# Reshaping a minibinder against an EthD domain-containing protein

The target is an EthD domain-containing protein from Betaproteobacteria.

Target sequence: MIFMSQSGLTDPGREGDWDLWYLEHLRVMVSVDGVDSAQRFKTSSPGYSPSLAMYSMRSAAVFQDPYYLSIRGLGEFLPLIDRRHYHRNLFAGLDSAPAVAADEILLVWDAAAPRESPGVAFSWLEAVAIDRSTPYRGVAVVTATQARELALAGGIARYVPASAVFHKAPPAAP

Starting binder sequence: SPEEEVMEAWEEAMFGDLDPEQFQAMIRKVRRMKQRAGDDPALRASIDELLEFARRLLRNARRFERRKR

Modelled complex:
């Protein structure tokens, strides 16, 4: 399952501090049982939240884990969140979040039903828990060159990596 | 304090994974907070934002239940 947390700040002057906080938050998130990867993205695409954090999550049971409950949230940034951009969704349709390299772009397409865009093969996810801000979300990974050259359908966001992929450390080998 | 009460309601709305009945109960609670808020413009603005947020999540939850039918 894929967990996506979307947000934005009301104060652009705090964005640098927010970015640093988020890097540490991604590292903490992959320490949670059932969270296997984390990566953060930014977009200026209209109709989408400026910040998107994407996690590989084994199941909705993570949201009841006492450790997760102790580290979740936005910390000191909670009063600064633009609530119009705040969405949390758990999606079914993929077992793991696609890793997006520094020279790649995550395409995101919110829709009432799965749709096709010529030249891009979307994996369609269904919202199954939390906010359910969209019934379906299409995801695709393309090169930055393709993202600039493609004539994308309206309503598709271009999310640029704002972090490397954080992976849960493998258990120590004997 | 009234500010702490509003912030606790924000956390519940944002992180509580509420069902439609729980959101309806929260909206009623937050309306009562607004009635008690007096003439504090910042507190009243935060309560109004919380109402709008909770109503949006309630609409999403109701839409999802209709799709499952």

Every structure and every change in binding here is a computed prediction, not a measurement.

## Phe15Gly, Arg56Leu and Phe64Leu

With Phe15Gly, Arg56Leu and Phe64Leu, the binder is predicted to bind far worse than the starting design, which remains the running best. Originally, Phe15 in helix 1 rests against the target's Arg72, Gly73 and Arg88. In helix 3, Arg56 hydrogen-bonds to target Arg83, Tyr86 and His87, while Phe64 lies against target Val128 and Arg132. The variant has no reliable docked position. Losing the aromatic rings or arginine's hydrogen-bonding tip could be responsible.

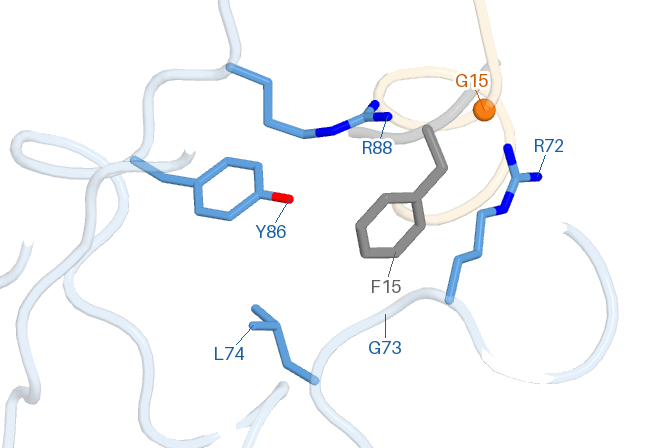
Phe15Gly overlaid on the earlier pose near target Arg72, Gly73 and Arg88, with the old side chain gray, the new one orange and target residues blue. The close-ups each come from a single predicted structure, whose polar contacts are dashed; the text goes by what most predictions agree on, which may be fewer bonds.

## Trp10Glu

Predicted affinity falls steeply with Trp10Glu. In the running best, Trp10 extends from helix 1 to lie against target Arg83; with glutamate there, the binder cannot be placed with confidence. An acid might seem a natural partner for arginine, but arginine also pairs well with broad aromatic rings, and that surface is probably what matters here.

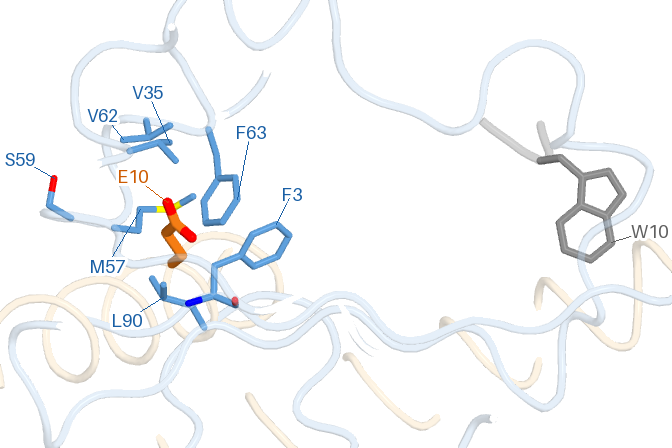
Trp10Glu overlaid on the earlier pose, with target residues including Phe3, Met57 and Phe63.

## Phe15Arg, Asp17Glu and Arg67Lys

The variant combining Phe15Arg, Asp17Glu and Arg67Lys ranks far lower. Before the change, the binder's loop residue Asp17 touches target Ile130, and Arg67 in helix 3 forms a salt bridge with target Glu126 while contacting Pro135 and Tyr136. No dependable complex emerges afterward. Arginine at position 15 may be repelled by target Arg72 and Arg88, although the other substitutions, which keep charge but alter reach, could also contribute.

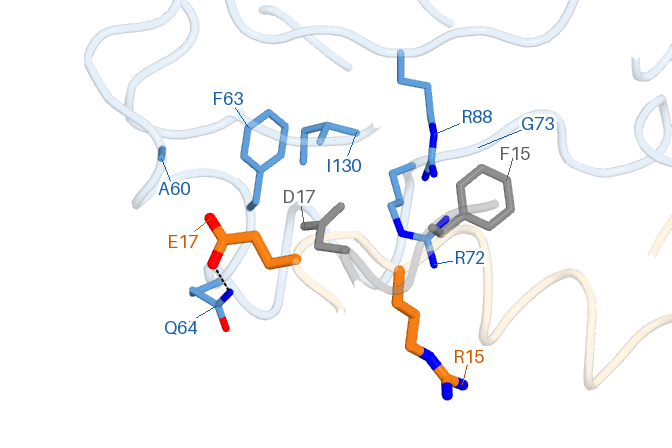
Phe15Arg and Asp17Glu, with target residues including Arg72, Arg88 and Ile130.

## Trp10Phe, Asp17Pro and Arg67Tyr

Trp10Phe, Asp17Pro and Arg67Tyr together make the modelled interaction much weaker. The new contacts are uncertain, but each substitution has a plausible cost. Phenylalanine offers target Arg83 a smaller ring, proline restricts the binder loop beside target Ile130, and tyrosine cannot form a salt bridge with target Glu126.

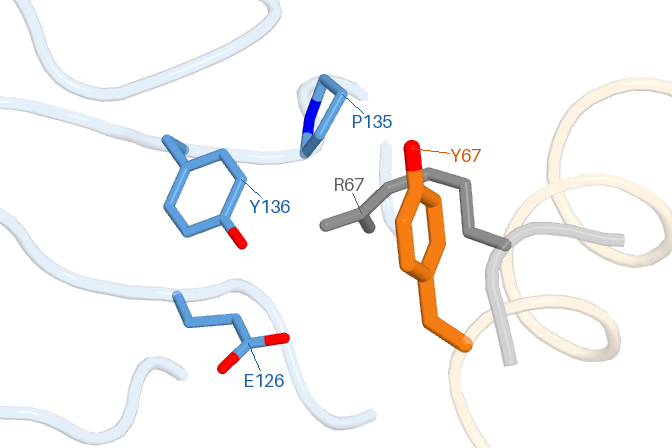
Arg67Tyr overlaid on the earlier pose, with target Glu126, Pro135 and Tyr136.

## Trp10Gln, Phe15Leu and Arg67Phe

Predicted binding is far weaker with Trp10Gln, Phe15Leu and Arg67Phe. Helix 1 gives up the rings that meet target Arg83 and Arg72, and helix 3 loses the charge that pairs with target Glu126. Without a trustworthy bound structure, the share of each loss is unclear.

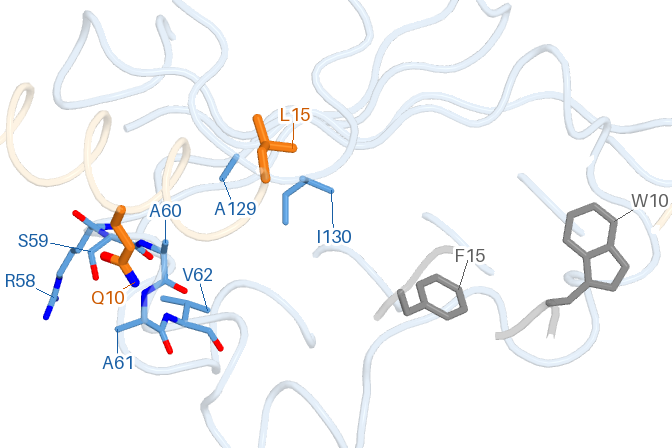
Phe15Leu and Trp10Gln overlaid on the earlier pose, with target residues including Arg58, Val62 and Ile130.

## Glu8Lys, Gln35Ala and Arg62Glu

Glu8Lys, Gln35Ala and Arg62Glu leave predicted affinity about the same, so the starting design stays the running best. These positions, in helices 1, 2 and 3 respectively, have no lasting contact with the target before or after, which probably explains why even charge reversals are tolerated. Elsewhere, binder Phe15 gains contact with target Leu74, and binder Arg56 loses its hydrogen bond to target His87.

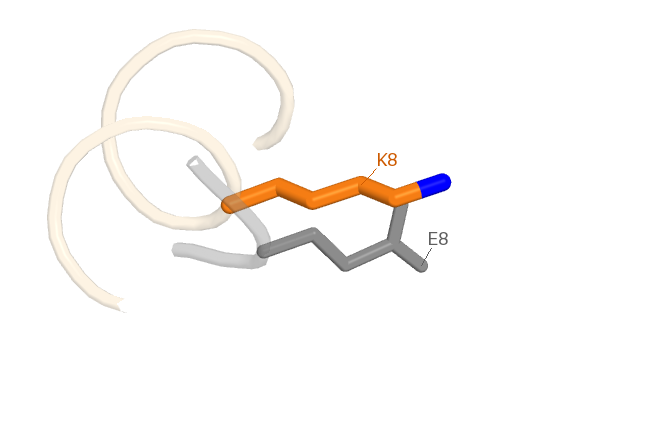
Glu8Lys, with no target residue close enough to be drawn.

## Phe64Tyr

The Phe64Tyr variant is predicted to bind far better and becomes the running best. Tyrosine lies against target Val128 and Arg132, just as phenylalanine does. The differences appear elsewhere: binder Gly16 gains a backbone hydrogen bond to target Arg88, binder Asp17 bonds to the backbone of target Ile130, and binder Arg63 meets target Pro135. The bond from binder Arg56 to target His87 disappears.

A ring with a polar hydroxyl may suit this partly greasy, partly charged patch and let the binder settle differently. The contacts at position 64 alone do not explain so large a gain.

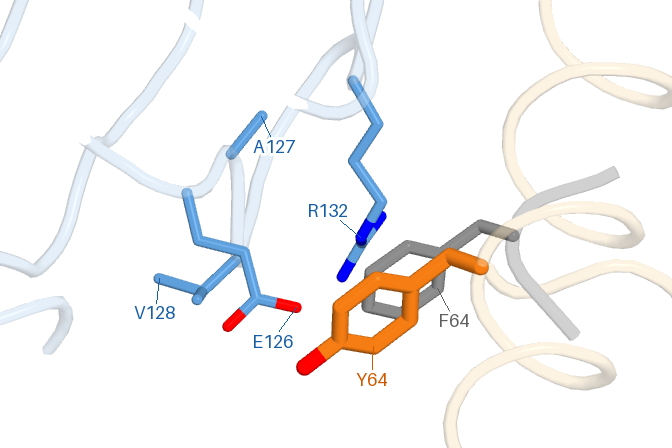
Phe64Tyr, with target Glu126, Ala127, Val128 and Arg132.

## Trp10Gln, Gly16Gln and Tyr64Gln

Adding Trp10Gln, Gly16Gln and Tyr64Gln to the new running best lowers predicted affinity sharply. Flexible polar chains replace the rings facing target Arg83 and Val128, and a side chain appears where the binder's loop backbone bonds to target Arg88. The resulting placement is too uncertain to interpret, though lost aromatic packing is a reasonable suspect.

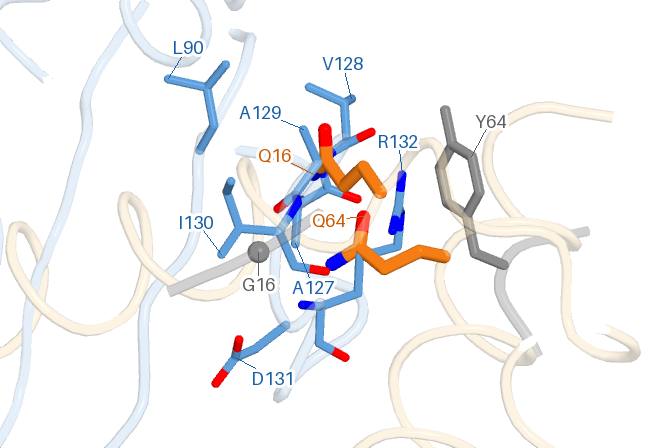
Tyr64Gln and Gly16Gln overlaid on the earlier pose, with target residues including Val128, Ile130 and Arg132.

## Asn60Asp

The modelled interaction gets much weaker with Asn60Asp. In helix 3, Asn60 hydrogen-bonds to the backbone of target Asp131 and rests against Arg132. Aspartate only grazes those residues and target Ser133. It is nearly the same size, but its side chain cannot donate a hydrogen bond and brings negative charge close to target Asp131, a likely source of repulsion.

Binder Gly16 also loses its bond to target Arg88. New hydrogen bonds from binder Arg56 and Tyr64 do not make up the difference.

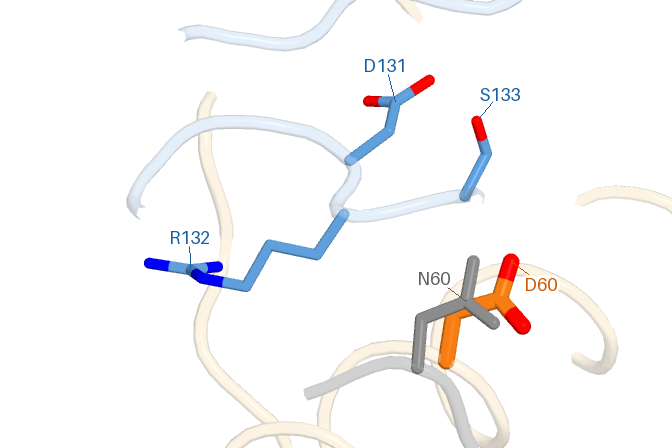
Asn60Asp, with target Asp131, Arg132 and Ser133.

## Asp17Val, Arg56Asn and Tyr64Glu

With Asp17Val, Arg56Asn and Tyr64Glu, the design ranks far lower. Valine touches target Phe63 but forfeits aspartate's hydrogen bond to target Ile130 and salt bridge with Arg132. Position 56 goes from marginal contact to none that persists. Glu64 still meets target Arg132, but leaves Val128 and sits near the negative Glu126. Both the lost salt bridge and the like charges plausibly hurt.

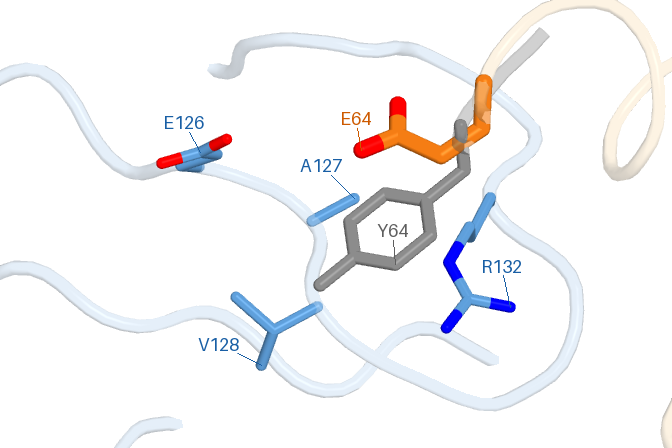
Tyr64Glu, with target Glu126, Ala127, Val128 and Arg132.

## Phe15Tyr, Arg63Trp and Arg67Gln

Phe15Tyr, Arg63Trp and Arg67Gln produce a large fall in predicted affinity. Tyr15 keeps much of the old packing and bonds to the backbone of target Leu74, but its backbone bond to target Arg88 is gone. In helix 3, Trp63 retains contact with target Pro135 without arginine's hydrogen bond to the Arg132 backbone. Gln67 lets go of the target, including Glu126.

Binder Asn60 and Tyr64 also lose some packing. This suggests a loosened helix 3, though the effect of Tyr15 cannot be separated out.

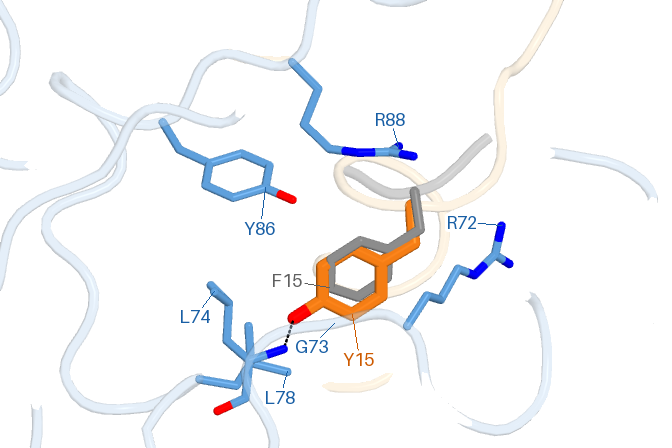
Phe15Tyr, with target residues including Arg72, Leu74 and Tyr86.

## Met14Phe, Arg56Met and Tyr64Phe

A binder carrying Met14Phe, Arg56Met and Tyr64Phe is expected to bind far worse. In the running best, Met14 in helix 1 fits among target Leu78, Arg83 and Tyr86, where a rigid ring may be awkward, while Arg56 only brushes the target. The variant yields no convincing bound arrangement. Reversing the favorable Phe64Tyr substitution probably accounts for part of the drop.

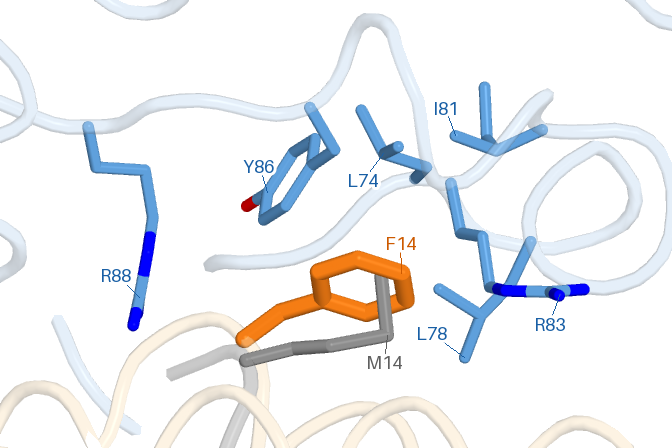
Met14Phe, with target residues including Leu78, Arg83 and Tyr86.

## Met7Ala, Glu49Gln and Arg63Ile

Predicted binding is weaker after Met7Ala, Glu49Gln and Arg63Ile. Met7 in helix 1 lightly touches target Leu78, Glu49 in helix 3 lies against target Arg83, and Arg63 engages target Arg132 and Pro135. None of the replacements holds a steady contact, and binder Arg67 slips off target Tyr136. Several modest losses may be adding up.

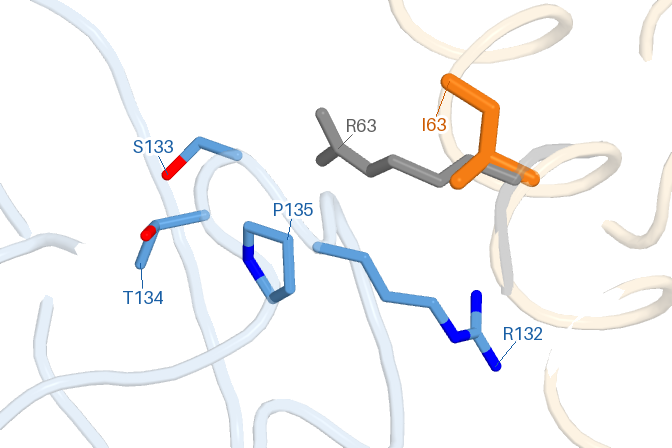
Arg63Ile, with target Arg132, Ser133, Thr134 and Pro135.

## Glu21Arg

Glu21Arg ranks about level with the running best and is not carried forward. Neither side chain at this helix 2 position consistently reaches the target, so its charge seems to matter little. Binder Asp17 loses its hydrogen bond to the backbone of target Ile130 without an evident cost.

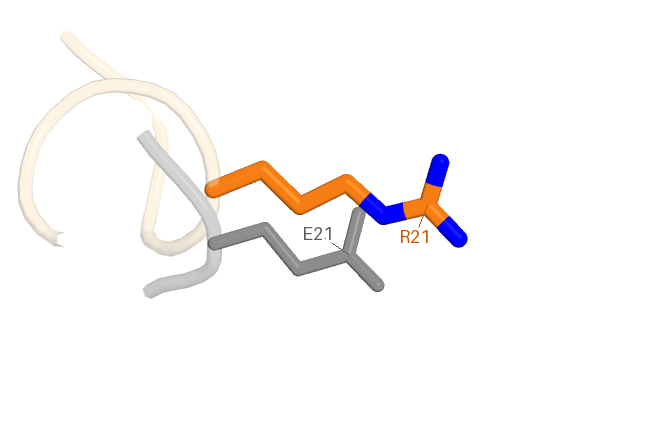
Glu21Arg, with no target residue near enough to appear.

## Phe15Met, Gly16Lys and Leu57Ala

The combination of Phe15Met, Gly16Lys and Leu57Ala greatly weakens the modelled interaction. Met15 stays against target Arg72 and Gly73 and reaches Leu74, but loses Tyr86 and Arg88. Lys16 lacks glycine's backbone bond and merely skims target Arg72 and Arg88, whose charge it shares. In helix 3, Ala57 no longer touches target Asp131 as leucine does. Reduced packing and charge repulsion could both be involved.

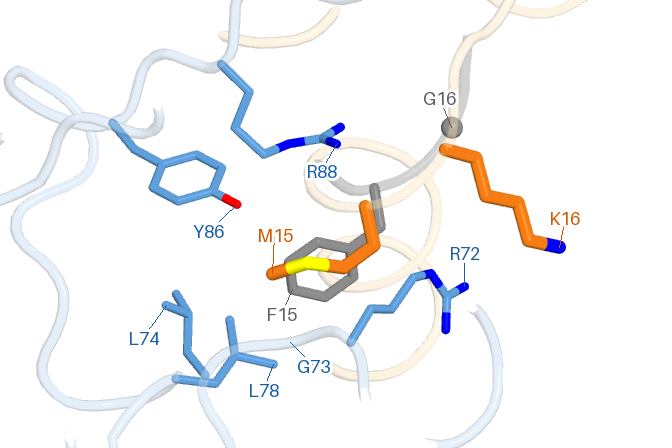
Phe15Met and Gly16Lys, with target residues including Arg72, Tyr86 and Arg88.

## Gly16Glu, Asp39Asn and Leu57Lys

Predicted affinity rises with Gly16Glu, Asp39Asn and Leu57Lys, and all three join Tyr64 in the running best. Glu16 trades glycine's backbone bond to target Arg88 for a salt bridge with Arg72. Lys57 preserves leucine's packing against target Asp131 and adds a salt bridge to it. Position 39, in a loop, has no steady target contact in either form.

The new charge pairs are the likeliest explanation, although neither is tested alone. The gain comes despite lost hydrogen bonds from binder Met14 to target Arg88 and from binder Asn60 to target Asp131. That hints that Asn60Asp suffers from more than a missing hydrogen bond.

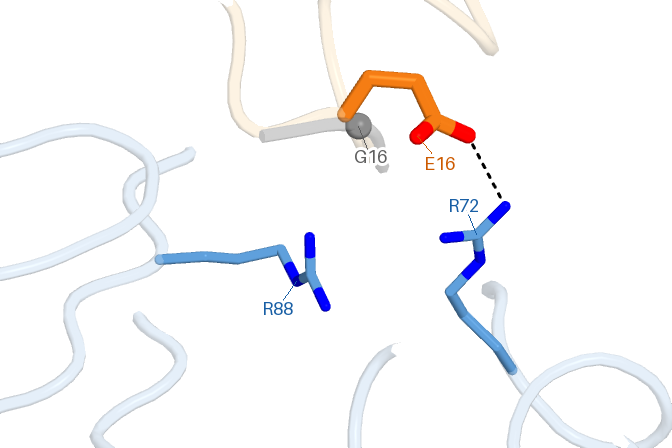
Gly16Glu, with target Arg72 and Arg88.

## Trp10Glu alongside Glu16, Asn39, Lys57 and Tyr64

Made in the updated running best, Trp10Glu again leaves predicted binding far weaker. Once the ring against target Arg83 is gone, the binder has no well-defined position on the target. Tyr64 and the added salt bridges apparently cannot compensate.

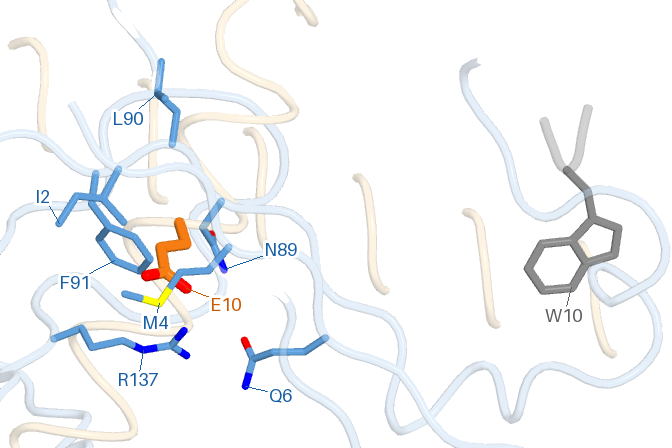
Trp10Glu overlaid on the earlier pose, with target residues including Met4, Leu90 and Phe91.

## The resulting design

The best design overall carries Gly16Glu, Asp39Asn, Leu57Lys and Phe64Tyr. It is predicted to bind far better than the start, and its interface is modelled with confidence.

Final binder sequence: SPEEEVMEAWEEAMFEDLDPEQFQAMIRKVRRMKQRAGNDPALRASIDELLEFARRKLRNARRYERRKR

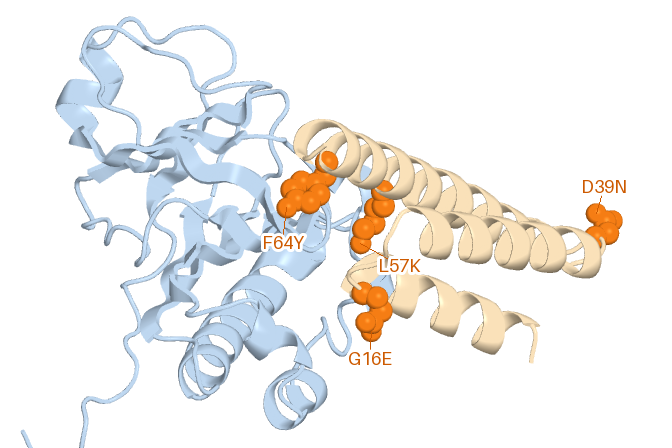
The whole final complex, with the target pale blue, the binder pale orange and the side chains that differ from the start as orange spheres.

## What this target wants from a binder

The predictions favor aromatic side chains against the target's arginines. The clearest cases, each supported by a lone substitution, are binder Trp10 against target Arg83 and binder Tyr64 against target Val128 and Arg132. Binder Met14 and Phe15 supply hydrophobic packing around target Tyr86, although they are only ever changed alongside other positions.

Around this packing, the predictions favor complementary charges. In the binder's loop, acidic Glu16 and Asp17 pair with target Arg72 and Arg132. Along helix 3, long basic side chains fit: Lys57 at target Asp131, Arg63 at the backbone of target Arg132, and Arg67 and Lys68 at target Glu126. This pattern rests on modelled contacts and grouped substitutions. At binder position 60, a direct comparison favors neutral asparagine over aspartate.

The predictions argue against swapping the interface rings for small or flexible side chains, and against putting like charges together: acids at binder positions 60 and 64, or bases at 15 and 16. Binder positions 8, 21, 35 and 62 lie off the interface and tolerate the substitutions tried, with little change in predicted binding.